Antibody Fv variants against ribonuclease VapC

The target is ribonuclease VapC from Actinomycetes: MRFVYLDSCAAIKLFKEEVESDRLSLWLAGQTPARQLTSYLTRTELRRGLHAIGAGSEMLQRAEQWLQRCAHVALPAAVYDQAGDLAPGARLRSLEALHLAAALSLGSALAYLVSYDKRLVAAAAEHGVPVASPE

The starting Fv, with heavy (HC) and light (LC) chains each numbered sequentially, is: VH: EVQLVQSGAEVKKPGASVKVSCKASGYTFTKYIIHWVRQAPGQGLEWIGGIIPKNVVAFYRRKFQGRVTMTADTSTSTVYMELSSLRSEDTAVYYCARLDAEYDLALDYWGQGTLVTVSS VL: DVQVTQSPSSLSASVGDRVTITCRSSQSLLDSNGKNYLSWYLHKPGKAPQLLIYEGSNRASGVPDRFSGSGSGTDFTLTISSLQPEDFATYYCQQLLFVPFTFGQGTKVEIK

A model of the two together, with the target as the first chain:
Amino acid sequence: MRFVYLDSCAAIKLFKEEVESDRLSLWLAGQTPARQLTSYLTRTELRRGLHAIGAGSEMLQRAEQWLQRCAHVALPAAVYDQAGDLAPGARLRSLEALHLAAALSLGSALAYLVSYDKRLVAAAAEHGVPVASPE
Amino acid sequence: EVQLVQSGAEVKKPGASVKVSCKASGYTFTKYIIHWVRQAPGQGLEWIGGIIPKNVVAFYRRKFQGRVTMTADTSTSTVYMELSSLRSEDTAVYYCARLDAEYDLALDYWGQGTLVTVSS
Amino acid sequence: DVQVTQSPSSLSASVGDRVTITCRSSQSLLDSNGKNYLSWYLHKPGKAPQLLIYEGSNRASGVPDRFSGSGSGTDFTLTISSLQPEDFATYYCQQLLFVPFTFGQGTKVEIK
Repeated sequence: MRFVYLDSCAAIKLFKEEVESDRLSLWLAGQTPARQLTSYLTRTELRRGLHAIGAGSEMLQRAEQWLQRCAHVALPAAVYDQAGDLAPGARLRSLEALHLAAALSLGSALAYLVSYDKRLVAAAAEHGVPVASPE
Repeated sequence: EVQLVQSGAEVKKPGASVKVSCKASGYTFTKYIIHWVRQAPGQGLEWIGGIIPKNVVAFYRRKFQGRVTMTADTSTSTVYMELSSLRSEDTAVYYCARLDAEYDLALDYWGQGTLVTVSS
Repeated sequence: DVQVTQSPSSLSASVGDRVTITCRSSQSLLDSNGKNYLSWYLHKPGKAPQLLIYEGSNRASGVPDRFSGSGSGTDFTLTISSLQPEDFATYYCQQLLFVPFTFGQGTKVEIK
């Protein structure tokens, strides 16, 4: 089984209409049988992001339904430790480093890391992680 | 030789919890996903969920979400499934099974099964 | 959820008979790479299920040549060319493309 890992900026596009939203949705539909996956960090970041734009209860419920369908990467102490050492020269922020560490921990089960954050995309490519930014 | 060895039969009362273990041997434990499948008396096979042991990434059938927790201990090559708030309809034989990681998506090796009986 | 329906629910057969079991999925199990995400299992009471066929048509290691799988997309067939005494069992198909990974209801093959 293969996974497509979405970071928080990619995940919010599924609910908040942005320029990339339609292409992202179409691209994800083309990635079967790969299952969508994220981390529990995204659960927090997505809910906070939707509240910040004044999302109504319907959008929050759609986001919750998506989170229930996703697999979630557990972040044990080892993943946090790895994130602390990742890409110090690339100047990743803590949450970006945690997303990269989560994606790396999947190894061969990862089909793509999906992100639109240029720093995260560059760091992922440097570590040999397949990346996608459908546009 | 690939083997999945499960813990022994359990008898539980409604409302209790059960934790079934599945110890793997004969392969690289962290390279393969483990699924859990059950069979209630007189019924067919029912998929419960699965776990990626390396990072404890679990995914569950919706009807079990909130009552099931899957964990892994890589130091002992063991996967666990815990089912809480047990009901009489949870009486079943519970199987762990390995998902082949190379070219196919099939449950290639199965544990011997664990009978869980829920009765008052 | 993707429904997977087997036919027949049961059948009676004699040793040496040709047996055909079908499995129909409510959605196509053919992925963008041309692979079919359907497997077949044999299950006897008191024993663990045994993988027979993966990817719709590929025989698992150690499975006798009398077992074959065919079909694509929504319609799949398991064929036993010449039934043996050890083949009396319940057979299940399973789809492994869409969560939840559903099984068919089973087909019981009984001695006539």

Nothing here is measured; the structures and the effects on binding are all model predictions.

The first variant is LC D31S, in CDR-L1. The starting design cannot be placed reliably on the target, so the aspartate has no contacts to report. Carrying LC D31S, the Fv is probably a stronger binder, and it becomes the parent sequence, the best so far and the base for further mutations. The serine hydrogen bonds to target T32, in a loop that may prefer a small, uncharged neighbour.

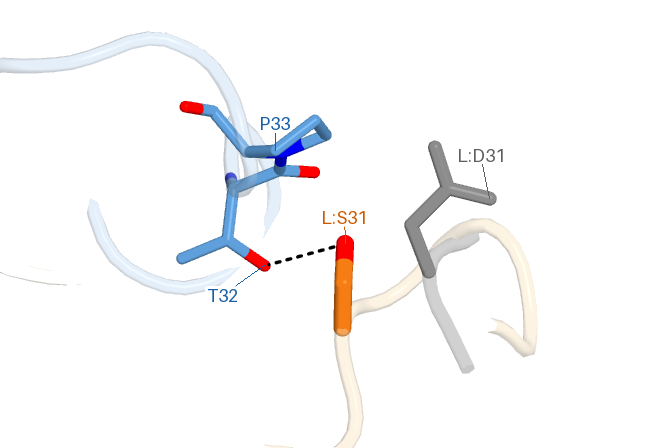
LC D31S beside target T32 and P33, with the old side chain gray, the new one orange and target residues blue. In every panel, a dashed line is a polar contact in that particular model; the discussion ignores those that don't recur across predictions.

LC S31N replaces that serine, the partner of target T32, with an amide. Relative to the parent sequence, predicted binding is severely impaired, and serine stays. The complex no longer has a dependable arrangement. Since asparagine is neutral and about as large as aspartate, charge alone is unlikely to explain the preference for serine.

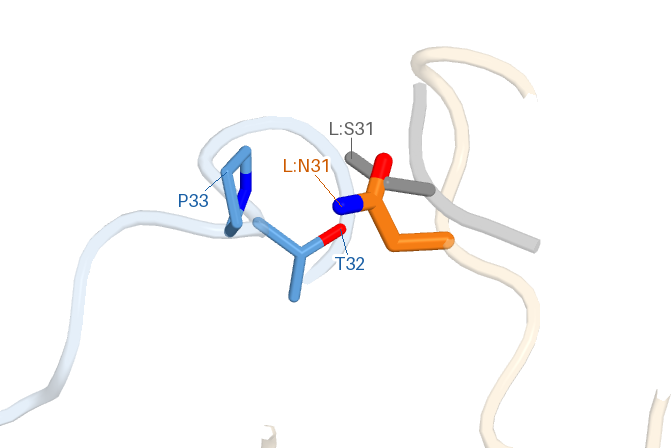
LC S31N with target T32 and P33.

LC S31Q exchanges the same hydrogen-bonding serine for a longer amide. This mutant should bind much less avidly than the parent sequence, and is dropped. Again there is no trustworthy placement. Aspartate, asparagine and glutamine can all hydrogen bond, so serine's advantage probably lies in its small size.

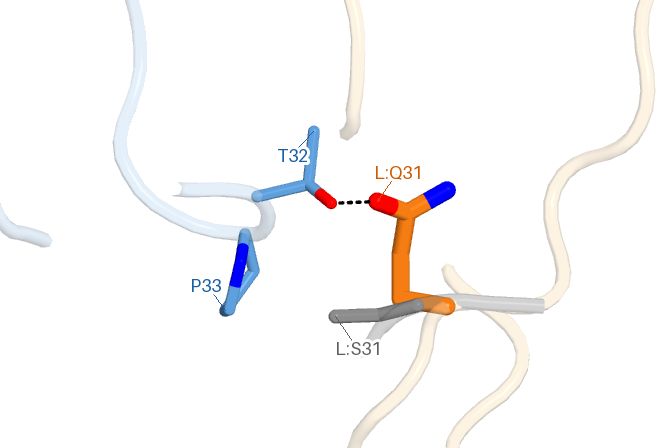
LC S31Q with target T32 and P33.

HC I33L changes a CDR-H1 residue that rests against target M1. Once it is made, the Fv is expected to grip about as tightly as the parent sequence, which keeps isoleucine. Leucine meets the same methionine, suggesting that this hydrophobic contact tolerates either branching pattern.

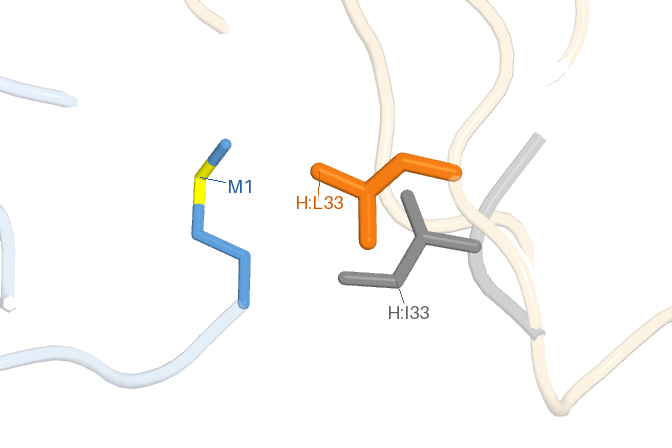
HC I33L with target M1.

Next is HC Y103K in CDR-H3, where the tyrosine has no lasting contact with the target. The predicted call is enhanced binding, and the mutation joins the parent sequence. Lysine finds no regular partner either, but HC A101 gains a backbone-to-backbone hydrogen bond with target M1. Meanwhile, HC D104 loses its hydrogen bond to the target M1 backbone, and LC S31 loses its bond to target T32, which therefore seems dispensable. The benefit may come from a shift in how CDR-H3 sits.

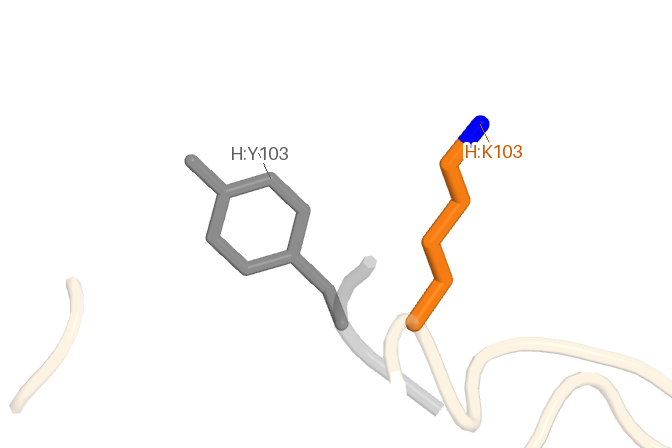
HC Y103K, with no target residue near enough to draw.

HC I52L alters a CDR-H2 isoleucine lying against target F3, a strand residue. The sequence containing it is predicted to bind far more loosely, and is discarded. No reliable complex remains to inspect. With size and hydrophobicity conserved, the likely issue is shape: isoleucine branches next to the backbone, which may suit the aromatic neighbour or brace the CDR.

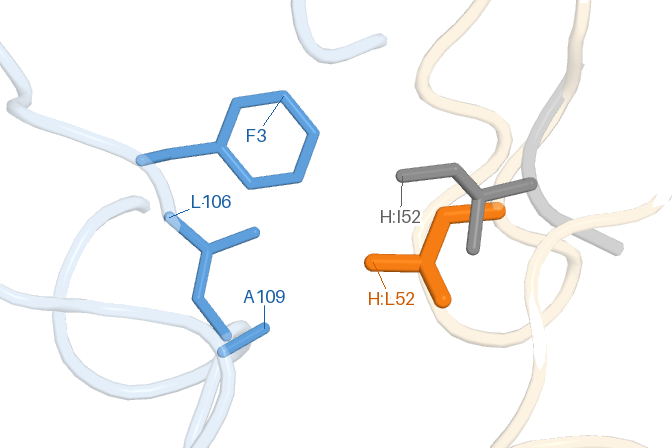
HC I52L with target F3, L106 and A109.

HC P53L replaces the adjacent proline, which does not consistently reach the target. Carrying it, the Fv is probably a much stronger binder than the parent sequence, so it is carried forward. Leucine makes no steady contact itself, and the gains appear in the framework. HC Y60 forms a backbone-to-backbone hydrogen bond with target strand residue H72 and leans on target A74, while HC R62 meets target L67. Removing proline's constraint on the backbone may let the following segment settle along the target strand.

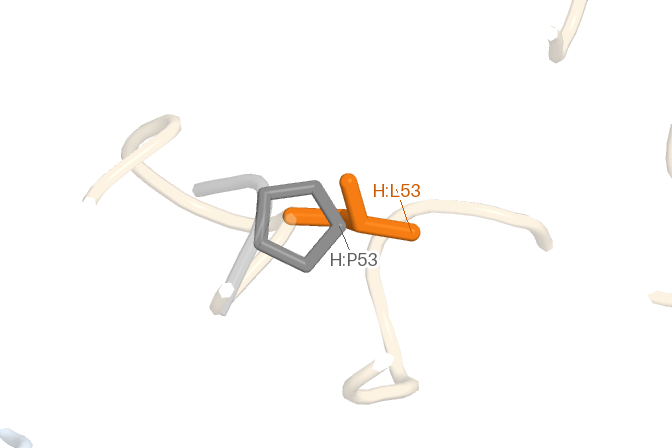
HC P53L, with the old binder laid onto the new pose and no target residue near enough to draw.

LC N33S shortens a CDR-L1 residue that sits against target P33. Computed binding is essentially unchanged relative to the parent sequence, so asparagine stays. The serine only grazes target T32 and P33, but LC S32 picks up contact with target G30, perhaps offsetting the loss.

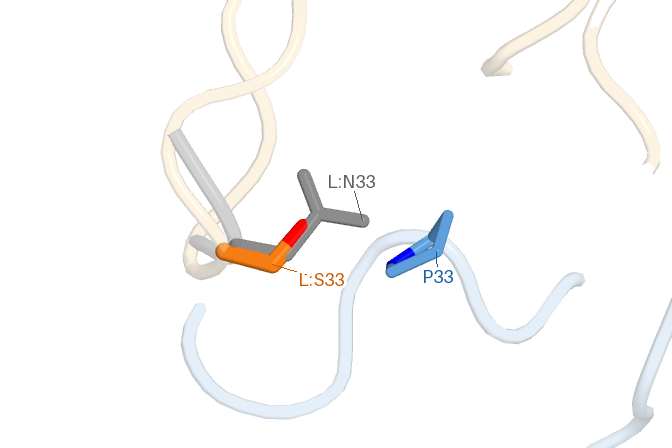
LC N33S with target P33.

LC S32N changes a serine that hydrogen bonds to the backbone of target G30 and T32, and also bonds to that threonine through its own backbone. The mutant should bind much as the parent sequence does, and is not adopted. Asparagine bonds to the backbone of target A29 and G30, nestles against the glycine, and engages target T32 through both side chain and backbone. LC S31 loses its contact with target T32, so this looks like an even trade.

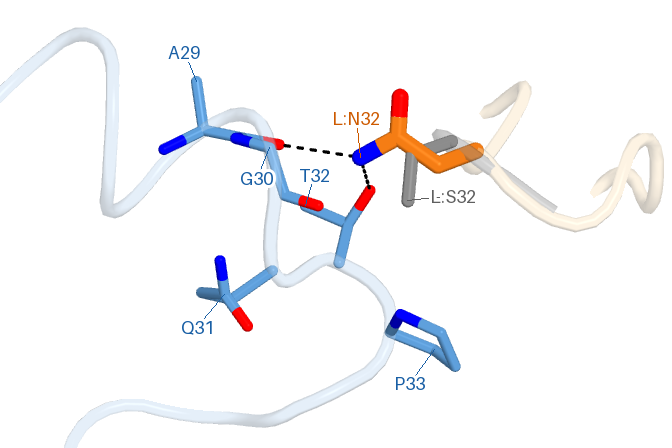
LC S32N with target residues A29 through P33.

HC N55W puts a large ring in CDR-H2, where asparagine hydrogen bonds to the backbone of target S105 and L106. Once it is made, the modelled grip is about as tight as before, and the parent sequence stands. Tryptophan keeps the bond to target L106, covers target L106 through S108, and bonds to that serine. Elsewhere, HC I52 gains contact with target F3 and HC V57 with target L106, while LC S32 adds a bond to target T32 and LC S31 loses touch with it. The contacts do not explain why the broader footprint brings no benefit.

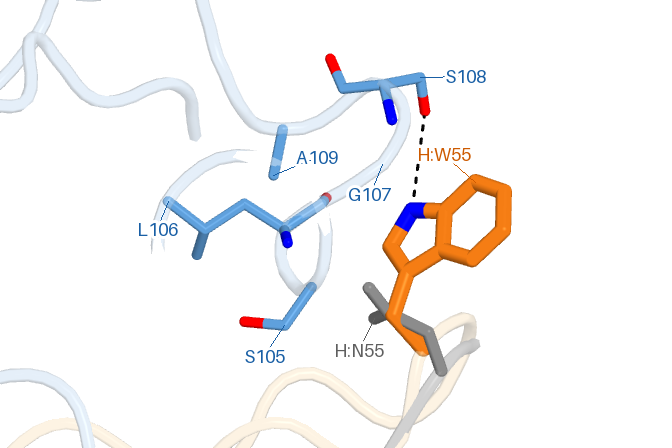
HC N55W with target residues S105 through A109.

LC S32Y returns to the serine bonded to the backbone of target G30 and T32. The predicted call is no real effect on binding, so serine remains. Tyrosine keeps the bond from its own backbone to target T32 and lies against target A29 and G30. Serine, asparagine and tyrosine all share that bond, which may account for the tolerance here.

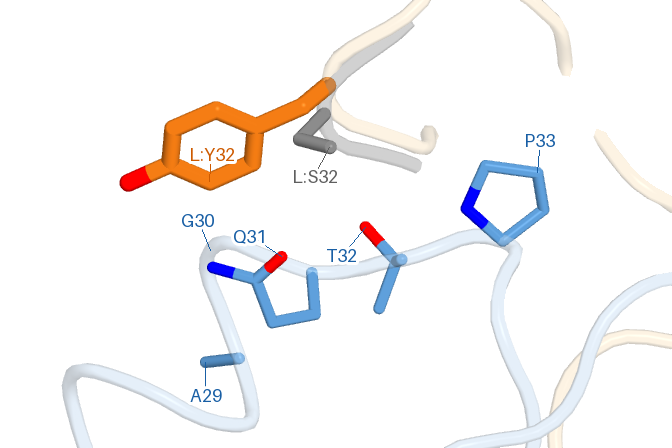
LC S32Y with target residues A29 through P33.

LC L96K adds a charge in CDR-L3, where the leucine backbone hydrogen bonds to target R35. The sequence containing it is predicted to bind with similar tightness, and is not kept. The bond survives, although lysine brings a positive charge near the arginine. Any repulsion is apparently mild, possibly because both side chains are flexible.

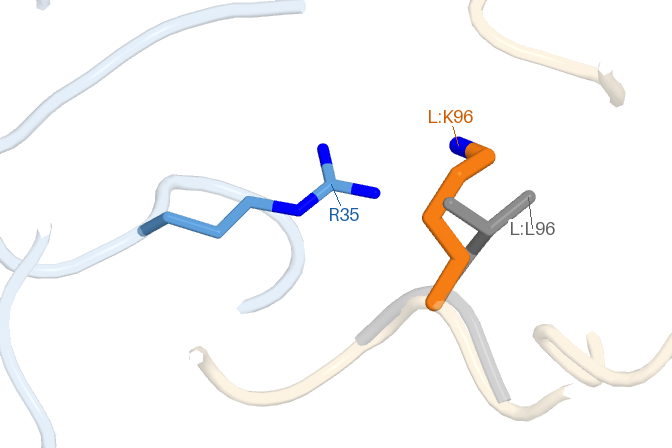
LC L96K with target R35.

HC K31G removes a CDR-H1 side chain with no persistent target partner. Carrying it, the Fv is probably no different a binder from the parent sequence, which retains lysine. Glycine also stays unengaged, and a new contact between LC S32 and target G30 seems to count for little.

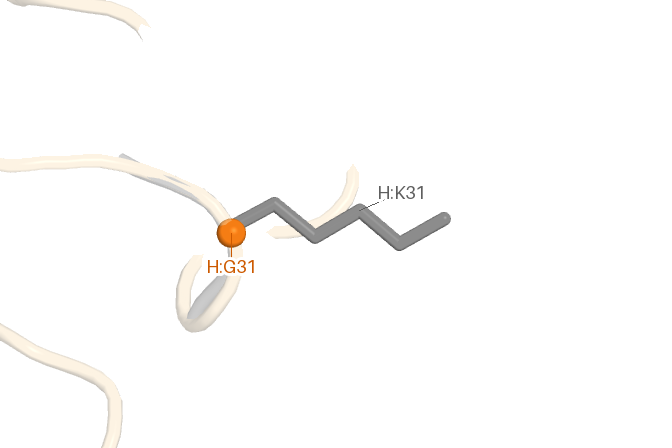
HC K31G, with no target residue near enough to draw.

LC V99I enlarges a CDR-L3 valine tucked against target R35, R69, C70 and A71. Relative to the parent sequence, expected binding is about the same, and valine stays. Isoleucine touches the same residues, so the site appears to accept the extra carbon without rewarding it.

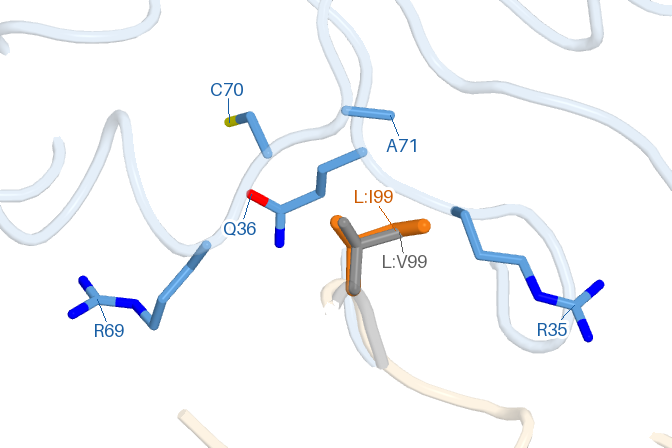
LC V99I with target R35, Q36, R69, C70 and A71.

HC A101W adds bulk where the CDR-H3 backbone hydrogen bonds to that of target M1. The mutant should bind about as avidly as the parent sequence, and is not taken forward. Tryptophan preserves the bond and reaches target S108 and A109, while LC S32 gains contact with target G30 and a bond to target T32. HC F59 comes away from target M1, which may cancel those gains.

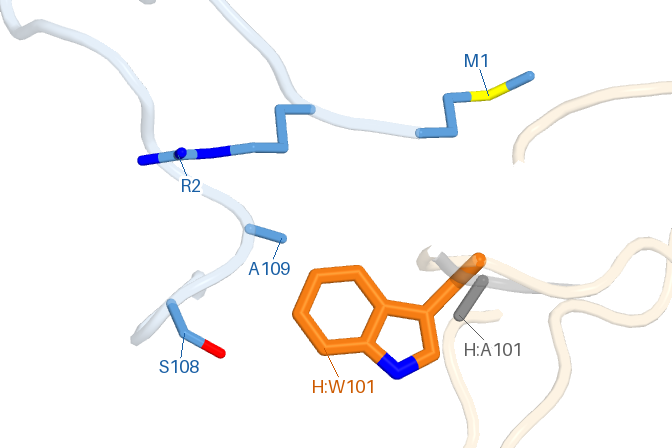
HC A101W with target M1, R2, S108 and A109.

HC E102A trims a CDR-H3 glutamate that only brushes target M1. The sequence containing it is modelled to bind about as tightly, leaving the parent sequence as it is. Alanine is just as peripheral, and LC S32 gains a hydrogen bond to target T32. The glutamate's charge probably contributes little.

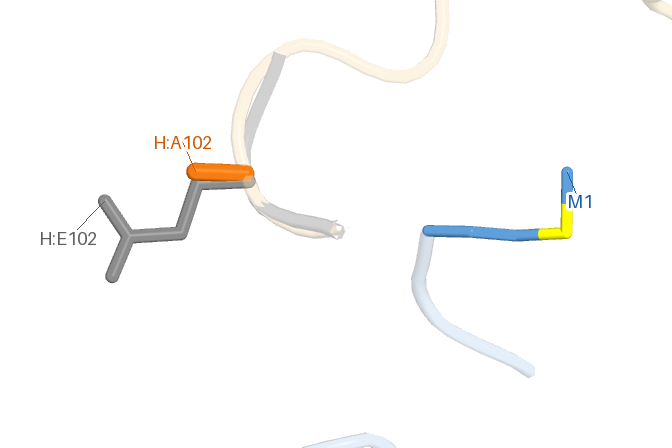
HC E102A with target M1.

The best design overall carries LC D31S, HC Y103K and HC P53L. It has a confidently modelled interface and is predicted to bind far better than the start: VH: EVQLVQSGAEVKKPGASVKVSCKASGYTFTKYIIHWVRQAPGQGLEWIGGIILKNVVAFYRRKFQGRVTMTADTSTSTVYMELSSLRSEDTAVYYCARLDAEKDLALDYWGQGTLVTVSS VL: DVQVTQSPSSLSASVGDRVTITCRSSQSLLSSNGKNYLSWYLHKPGKAPQLLIYEGSNRASGVPDRFSGSGSGTDFTLTISSLQPEDFATYYCQQLLFVPFTFGQGTKVEIK

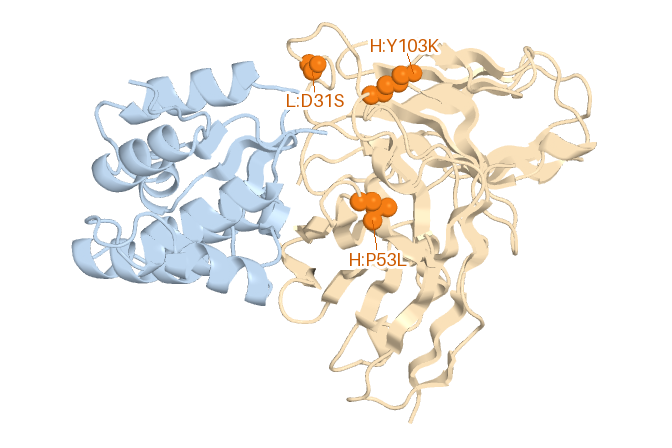
The final complex, with the target pale blue, the binder pale orange and the side chains from LC D31S, HC Y103K and HC P53L as orange spheres.

The predictions favor a binder that surrounds target M1 with hydrophobic side chains, here HC I33, HC F59, HC L99 and LC F101. Backbone hydrogen bonds tie HC A101 to target M1, HC A58 to target A74 and HC Y60 to target H72. Salt bridges join HC D104 to target R35 and HC R62 to target E64, although no variant tests those charges. LC V99, or an isoleucine there, supplies a branched hydrophobic contact near target R35, while CDR-L1 holds the target loop at T32 and P33.

The clearest predicted preferences are a small serine at LC 31, isoleucine at HC 52, leucine over proline at HC 53 and lysine over tyrosine at HC 103, the last two apparently acting indirectly. The predictions argue against aspartate or either amide at LC 31, and against leucine at HC 52. Large aromatics at LC 32, HC 55 and HC 101 are tolerated, but their extra surface brings no predicted gain.